Pairing a helical minibinder with a charged protein surface

A surface that mixes charged and nonpolar side chains poses a chemical problem: a binder must cover the nonpolar groups while compensating any charges it takes out of water. The target here, a nucleotidyltransferase domain-containing protein from Mycobacteriaceae, presented such a mixture across helices, strands and loops. All structures were modelled, and every effect on binding described here came from calculation rather than experiment.

Target sequence: MTVALLSFGPHEIIADEFADLPGAEQVIIFGSWAARYAGQPGPPPDDIDVLVIGDASRQQVFDAADRAERRLGRPVNPEQTKPARWEDPRDSSLLIEVEQRPFLTAYSRANR

Starting binder sequence: SLEEELEDLIERYEDALDDLDFVYYVYKGVYKERGELTEKEKKKARKKFSMILNELENLRKKIEEVIEKILKQ

Backbone model:
Amino acid sequence: MTVALLSFGPHEIIADEFADLPGAEQVIIFGSWAARYAGQPGPPPDDIDVLVIGDASRQQVFDAADRAERRLGRPVNPEQTKPARWEDPRDSSLLIEVEQRPFLTAYSRANR
Amino acid sequence: SLEEELEDLIERYEDALDDLDFVYYVYKGVYKERGELTEKEKKKARKKFSMILNELENLRKKIEEVIEKILKQ
């Protein structure tokens, strides 16, 4: 983890780059980065997994992840799901993987 | 009801297809920008595609089963 990341946490950079996406209602960081942030032991994360909850255009989601990667110096891997799926994942393999480990909300439009 | 089960399964199948398409879009975009994928990107892509394809196959089987029950009514 670089000194720059400690000064401006990756979740703030993710929030900055994804908050202006039309159709993005909530942005979640999950996977190994979020697990380390929450205190679970493991190797330092190489990349940052991001879930957009909304219906933003996939080009805009991709471009936001690309901008965040340039600022962070490490890959940002985006996924998107609808709000209704996030509220009721059923047996979605992707969402089950997100929910099996710690995650954090980097941005939420509903109260901000 | 069986009809409600089928509607739910079809919706889940459509959502899994959307997941597949989105994952493809992301890795296609990475490849276009860089001309290749790193080994870490390939490993992640293989995992994501495999999980989604397995989910689609399981849903396909469940849909077939429910359709047979409906047709036997």

The 73-residue binder met the target with two helices. Each design was made from the best so far, called the baseline, and compared with it.

The mutation p.Asp18Gln, in the binder's first helix, was predicted to destabilize the complex. Aspartate had made no steady contact, and glutamine only grazed target Lys82, so direct contacts did not explain the loss.

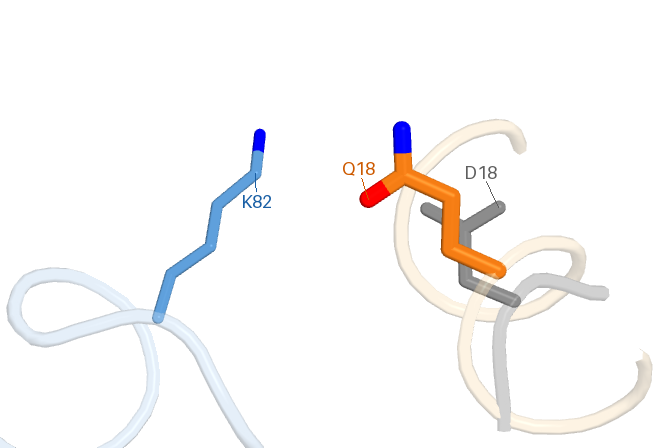
The p.Asp18Gln site near target Lys82, with the old side chain gray, the new one orange and target residues blue. Throughout, dashed lines are the polar contacts of just the one model drawn; the text follows the consensus of the predictions, so the two can differ.

The pair p.Gly29Tyr/p.Lys40His scored far below the baseline, and no reliable binding arrangement emerged. Binder Gly29 had lain at the edge of target Phe62, while Lys40, in the second helix, had formed a salt bridge with target Asp46. Added bulk or lost charge could have been responsible.

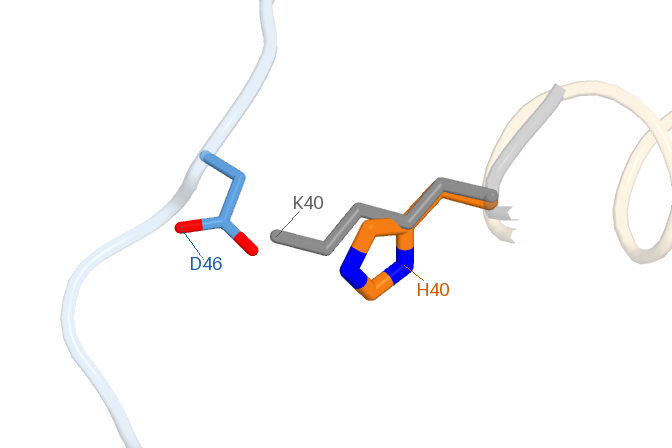
The p.Lys40His site by target Asp46, with the variant laid onto the earlier pose.

Next, p.Asp15Thr was predicted to be deleterious. Threonine still rested against target Arg85 but lost aspartate's salt bridges to Lys82 and Arg85, suggesting that this basic patch needed a negative partner.

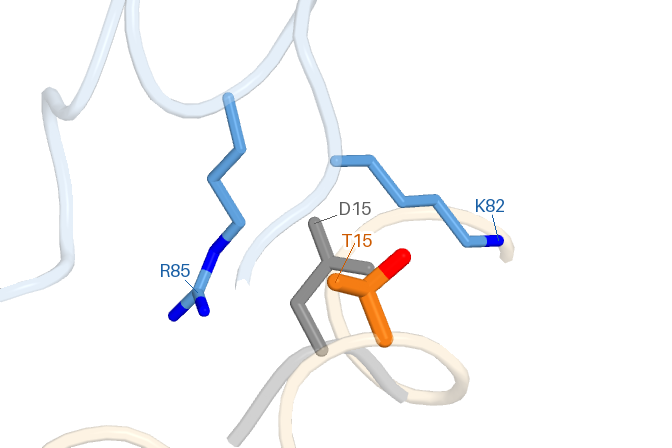
The p.Asp15Thr site with target Lys82 and Arg85.

With p.Asp8His, the design scored below the baseline. A salt bridge to target Arg90 became a glancing contact, as expected of a mostly neutral histidine. Elsewhere, binder Val26 lost its packing against target Phe62.

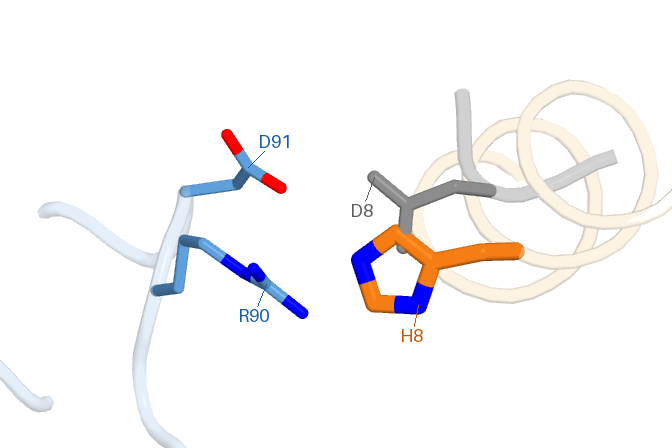
The p.Asp8His site with target Arg90 and Asp91.

The combination p.Asp19Lys/p.Phe22Tyr was predicted to destabilize the complex greatly, leaving its geometry uncertain. Binder Asp19 had paired with target Arg85 and touched Leu94, and binder Phe22 had lain against target Arg58, Val61, Glu79 and Gln80. Lysine facing arginine was plausibly repulsive, although neither mutation was isolated.

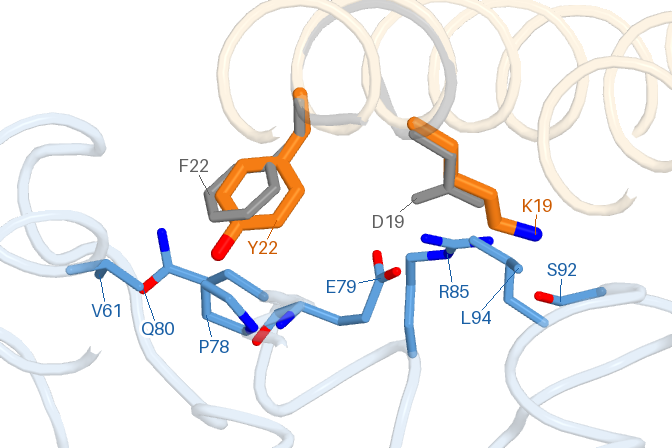
The p.Asp19Lys/p.Phe22Tyr sites near target Val61, Glu79, Arg85 and Leu94, with the variant laid onto the earlier pose.

The design p.Tyr25His/p.Lys40Phe scored far lower and could not be placed with confidence. Binder Tyr25 had leaned on target Arg58 and Gln59. Phenylalanine could not replace the ionic link from Lys40 to target Asp46, but the smaller ring at 25 may also have mattered.

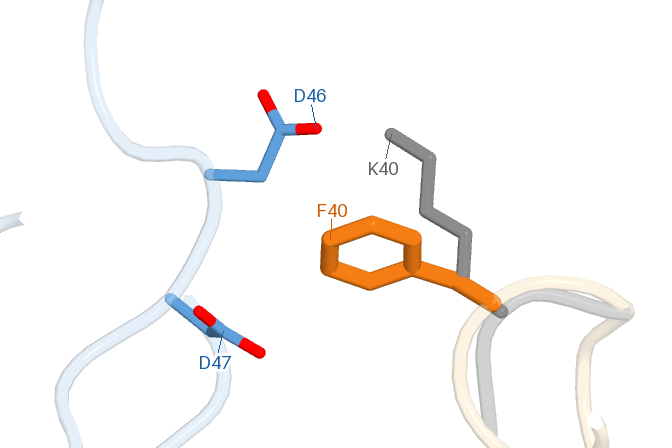
The p.Lys40Phe site by target Asp46 and Asp47, with the variant laid onto the earlier pose.

On its own, p.Met51Lys was predicted to be strongly deleterious, with no dependable pose. This second-helix methionine had nestled against target Ser93, Leu94 and Glu97. Despite the nearby glutamate, a charge was probably a poor substitute for nonpolar contact with leucine.

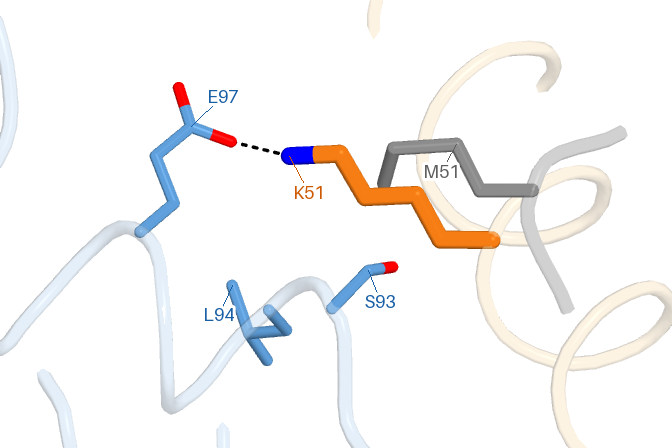
The p.Met51Lys site with target Ser93, Leu94 and Glu97.

Together, p.Val26Met/p.Glu55Asn scored below the baseline. Methionine kept valine's contacts with target Phe62 and Pro78 and reached Asn77. Asparagine, however, lost glutamate's hydrogen bonds to the side chain and backbone of target Ser93, which may have outweighed the added packing.

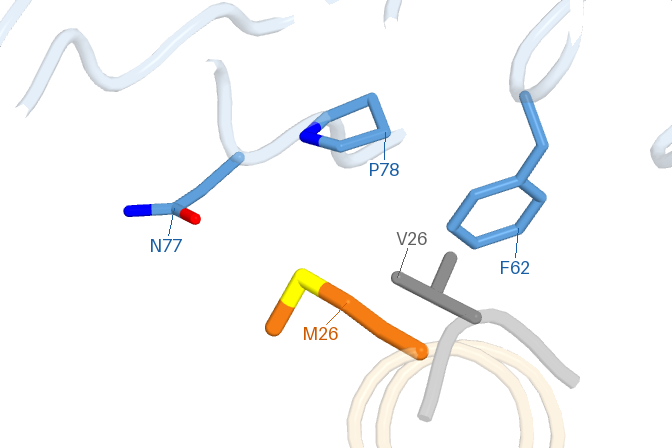
The p.Val26Met site with target Phe62, Asn77 and Pro78.

The mutation p.Val26Arg was predicted to stabilize the complex and became the baseline. Arginine preserved the packing on target Phe62 and Pro78, while adding a salt bridge to Asp66 and a hydrogen bond to the Val76 backbone. Its hydrocarbon stem and charged tip apparently suited this boundary between nonpolar and acidic surface. Elsewhere, binder Glu11 and Asp18 gained salt bridges to target Lys82 and Arg58, respectively, while binder Tyr25 lost its packing.

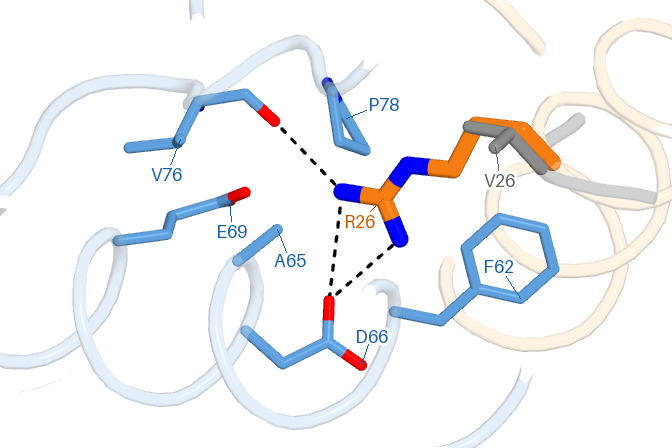
The p.Val26Arg site with target Phe62, Asp66, Val76 and Pro78.

On this background, p.Glu55Gln was predicted to be deleterious. In the new baseline, binder Glu55 paired with target Arg85 and touched Asp91 and Ser92. Glutamine, similar in size but neutral, retained only the Asp91 contact, pointing to a role for the charge.

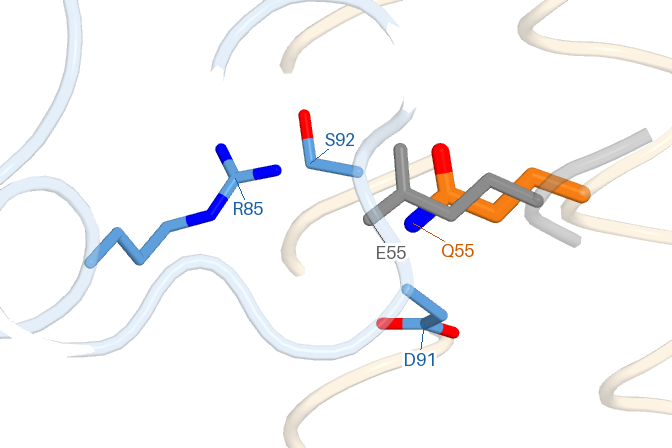
The p.Glu55Gln site with target Arg85, Asp91 and Ser92.

The pair p.Phe22Tyr/p.Met51Phe scored far below the baseline and yielded no trustworthy arrangement. Binder Phe22 had occupied the patch around target Val61, Phe62 and Pro78, and Met51 had covered target Ser93 and Leu94. A rigid ring might have fitted poorly where methionine could bend, but the two effects were not separable.

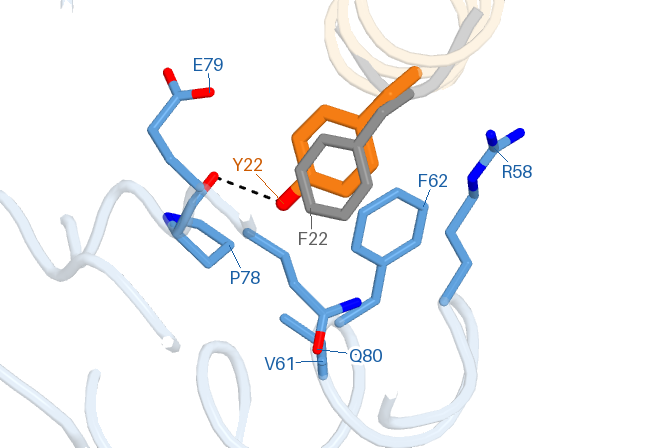
The p.Phe22Tyr site with target Arg58, Val61, Phe62 and Pro78.

A large destabilization was predicted for p.Arg26Ile. Isoleucine still contacted target Phe62 and Pro78 but could bond to neither Asp66 nor the Val76 backbone. This suggested that arginine's advantage lay in its polar tip.

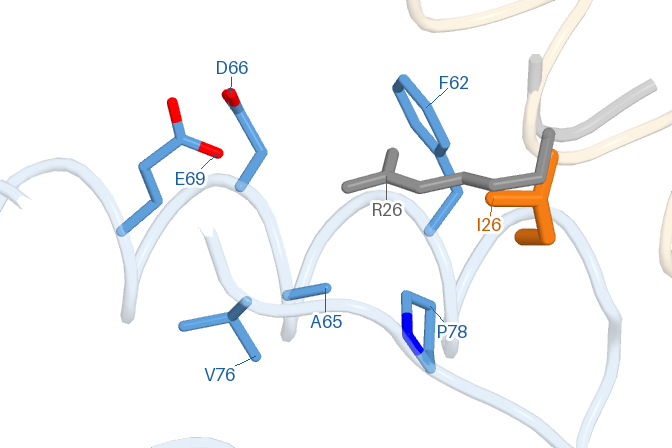
The p.Arg26Ile site with target Phe62, Asp66, Val76 and Pro78.

The design p.Arg12Tyr/p.Val23Ala was predicted to be strongly deleterious. Tyrosine lay against target Arg85 and Arg90 and kept a hydrogen bond to the Asp88 backbone, but lost the salt bridge to that residue. Alanine gave up a marginal contact with target Glu79. Binder Arg26 also lost its bonds to target Asp66 and Val76, so the damage may have been partly indirect.

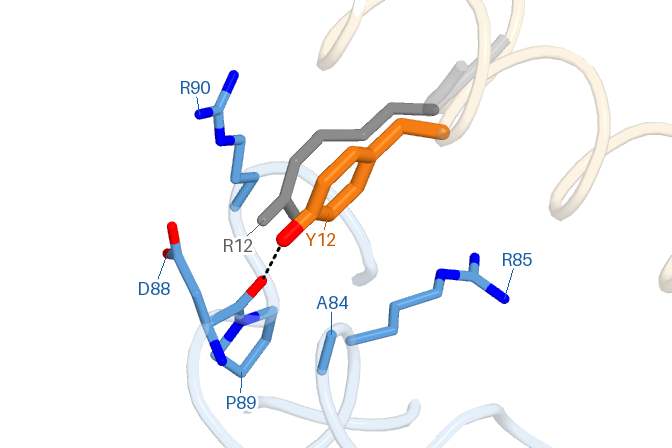
The p.Arg12Tyr site with target Arg85, Asp88 and Arg90.

With p.Phe22Gln/p.Lys44Phe, the design scored far lower, and its placement was unresolved. It removed both the binder's ring against target Val61, Phe62 and Pro78 and the lysine bridging target Asp47 and Asp49. Either loss could have been costly.

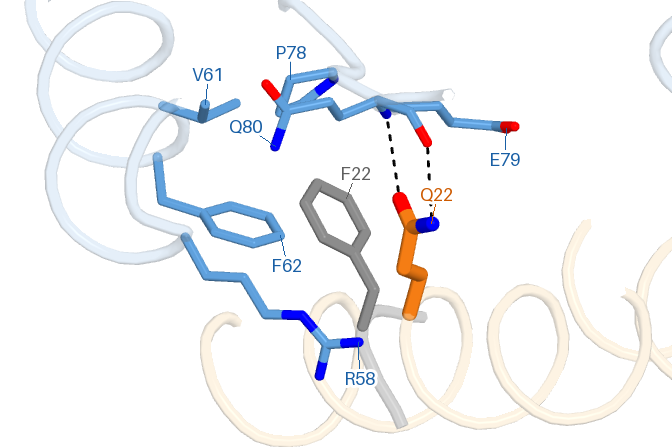
The p.Phe22Gln site with target Arg58, Val61, Phe62 and Pro78.

The charge reversal p.Arg26Glu was predicted to destabilize the complex severely, leaving no credible pose. Glutamate probably repelled target Asp66, and it could not donate arginine's hydrogen bond to the Val76 backbone.

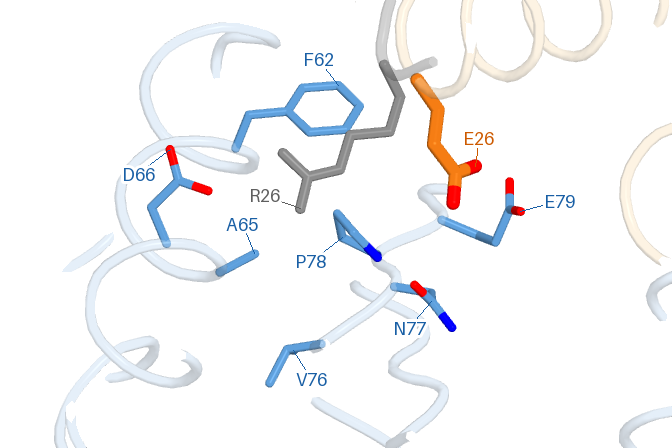
The p.Arg26Glu site with target Phe62, Asp66 and Val76.

The combination p.Phe22Tyr/p.Glu55Asp scored above the baseline and replaced it. Tyrosine traded contact with target Val61 for Gln80 and hydrogen-bonded to the Pro78 backbone. Aspartate gave up the salt bridge to target Arg85 but bonded to both the backbone and side chain of Ser93. Neither mutation could be credited alone, although the result suggested that the earlier Tyr22 designs had suffered from their accompanying mutations or background.

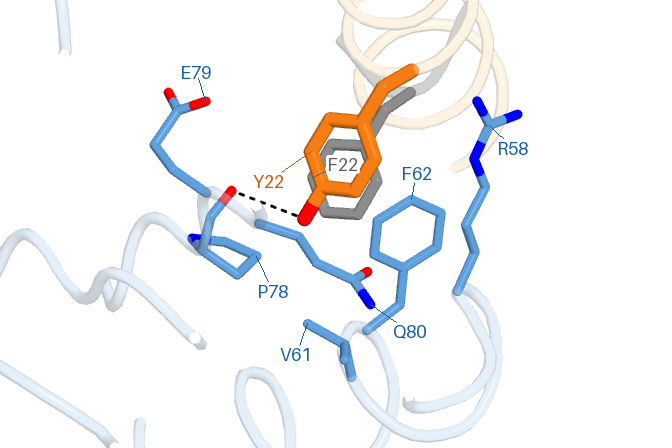
The p.Phe22Tyr site with target Val61, Pro78 and Gln80.

Next, p.Asp55Ser was predicted to be highly deleterious. Serine bonded to the backbone of target Asp91 but abandoned Ser93, and binder Arg12 lost its bonds to target Asp88 and Arg90. A carboxylate seemed better suited to this loop and the adjoining helix.

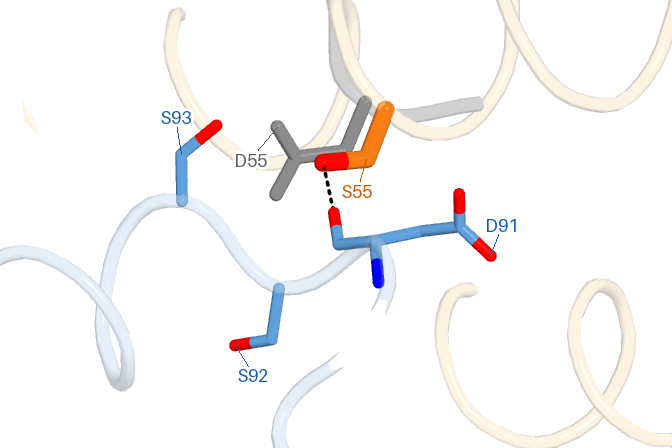
The p.Asp55Ser site with target Asp91, Ser92 and Ser93.

The pair p.Tyr22Phe/p.Lys48Arg was predicted to be beneficial and became the baseline. Phenylalanine surrendered the hydrogen bond to target Pro78 but regained contact with Val61. In the second helix, arginine kept lysine's salt bridge to target Glu79 and also packed against Glu79 and Leu94. Broader packing may have helped at either position.

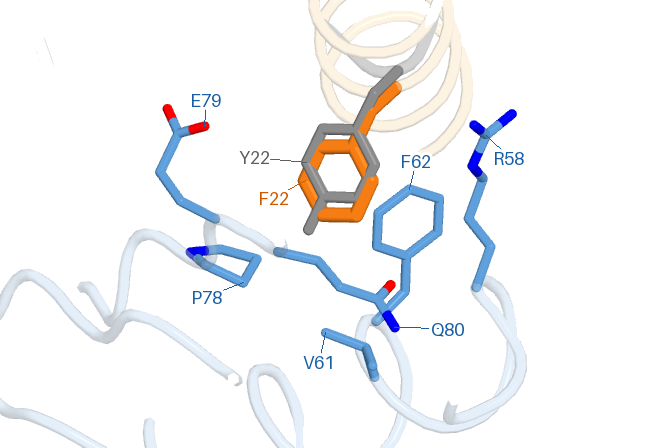
The p.Tyr22Phe site with target Val61, Phe62, Pro78 and Glu79.

This design, p.Val26Arg/p.Lys48Arg/p.Glu55Asp relative to the start, was the best overall. It scored far above the starting binder, and its interface was predicted with confidence.

Final binder sequence: SLEEELEDLIERYEDALDDLDFVYYRYKGVYKERGELTEKEKKKARKRFSMILNDLENLRKKIEEVIEKILKQ

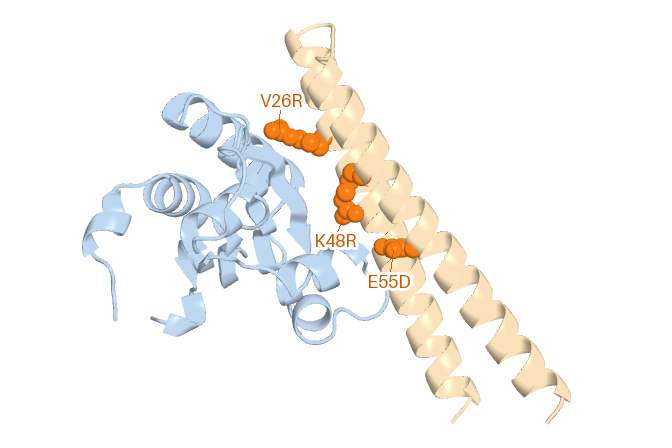
The final complex, with the target pale blue, the binder pale orange and side chains differing from the start as orange spheres.

The predictions favored nonpolar contacts surrounded by matched charges. An aromatic ring at binder position 22 covered target Val61, Phe62 and Pro78, and methionine at 51 covered target Leu94. Arginine at 26 combined packing with bonds to target Asp66 and Val76. Acidic binder residues were favored at 8, facing target Arg90, at 15, facing Lys82 and Arg85, and at 55, where aspartate engaged Ser93. Evidence from paired mutations, and therefore less certain, supported aspartate at 19, arginine at 12 and 48, and lysines at 40 and 44 opposite target Asp46, Asp47 and Asp49. The changes to avoid, according to the predictions, were neutralizing the paired acids, putting lysine at 51, and replacing Arg26 with an acidic or purely nonpolar side chain.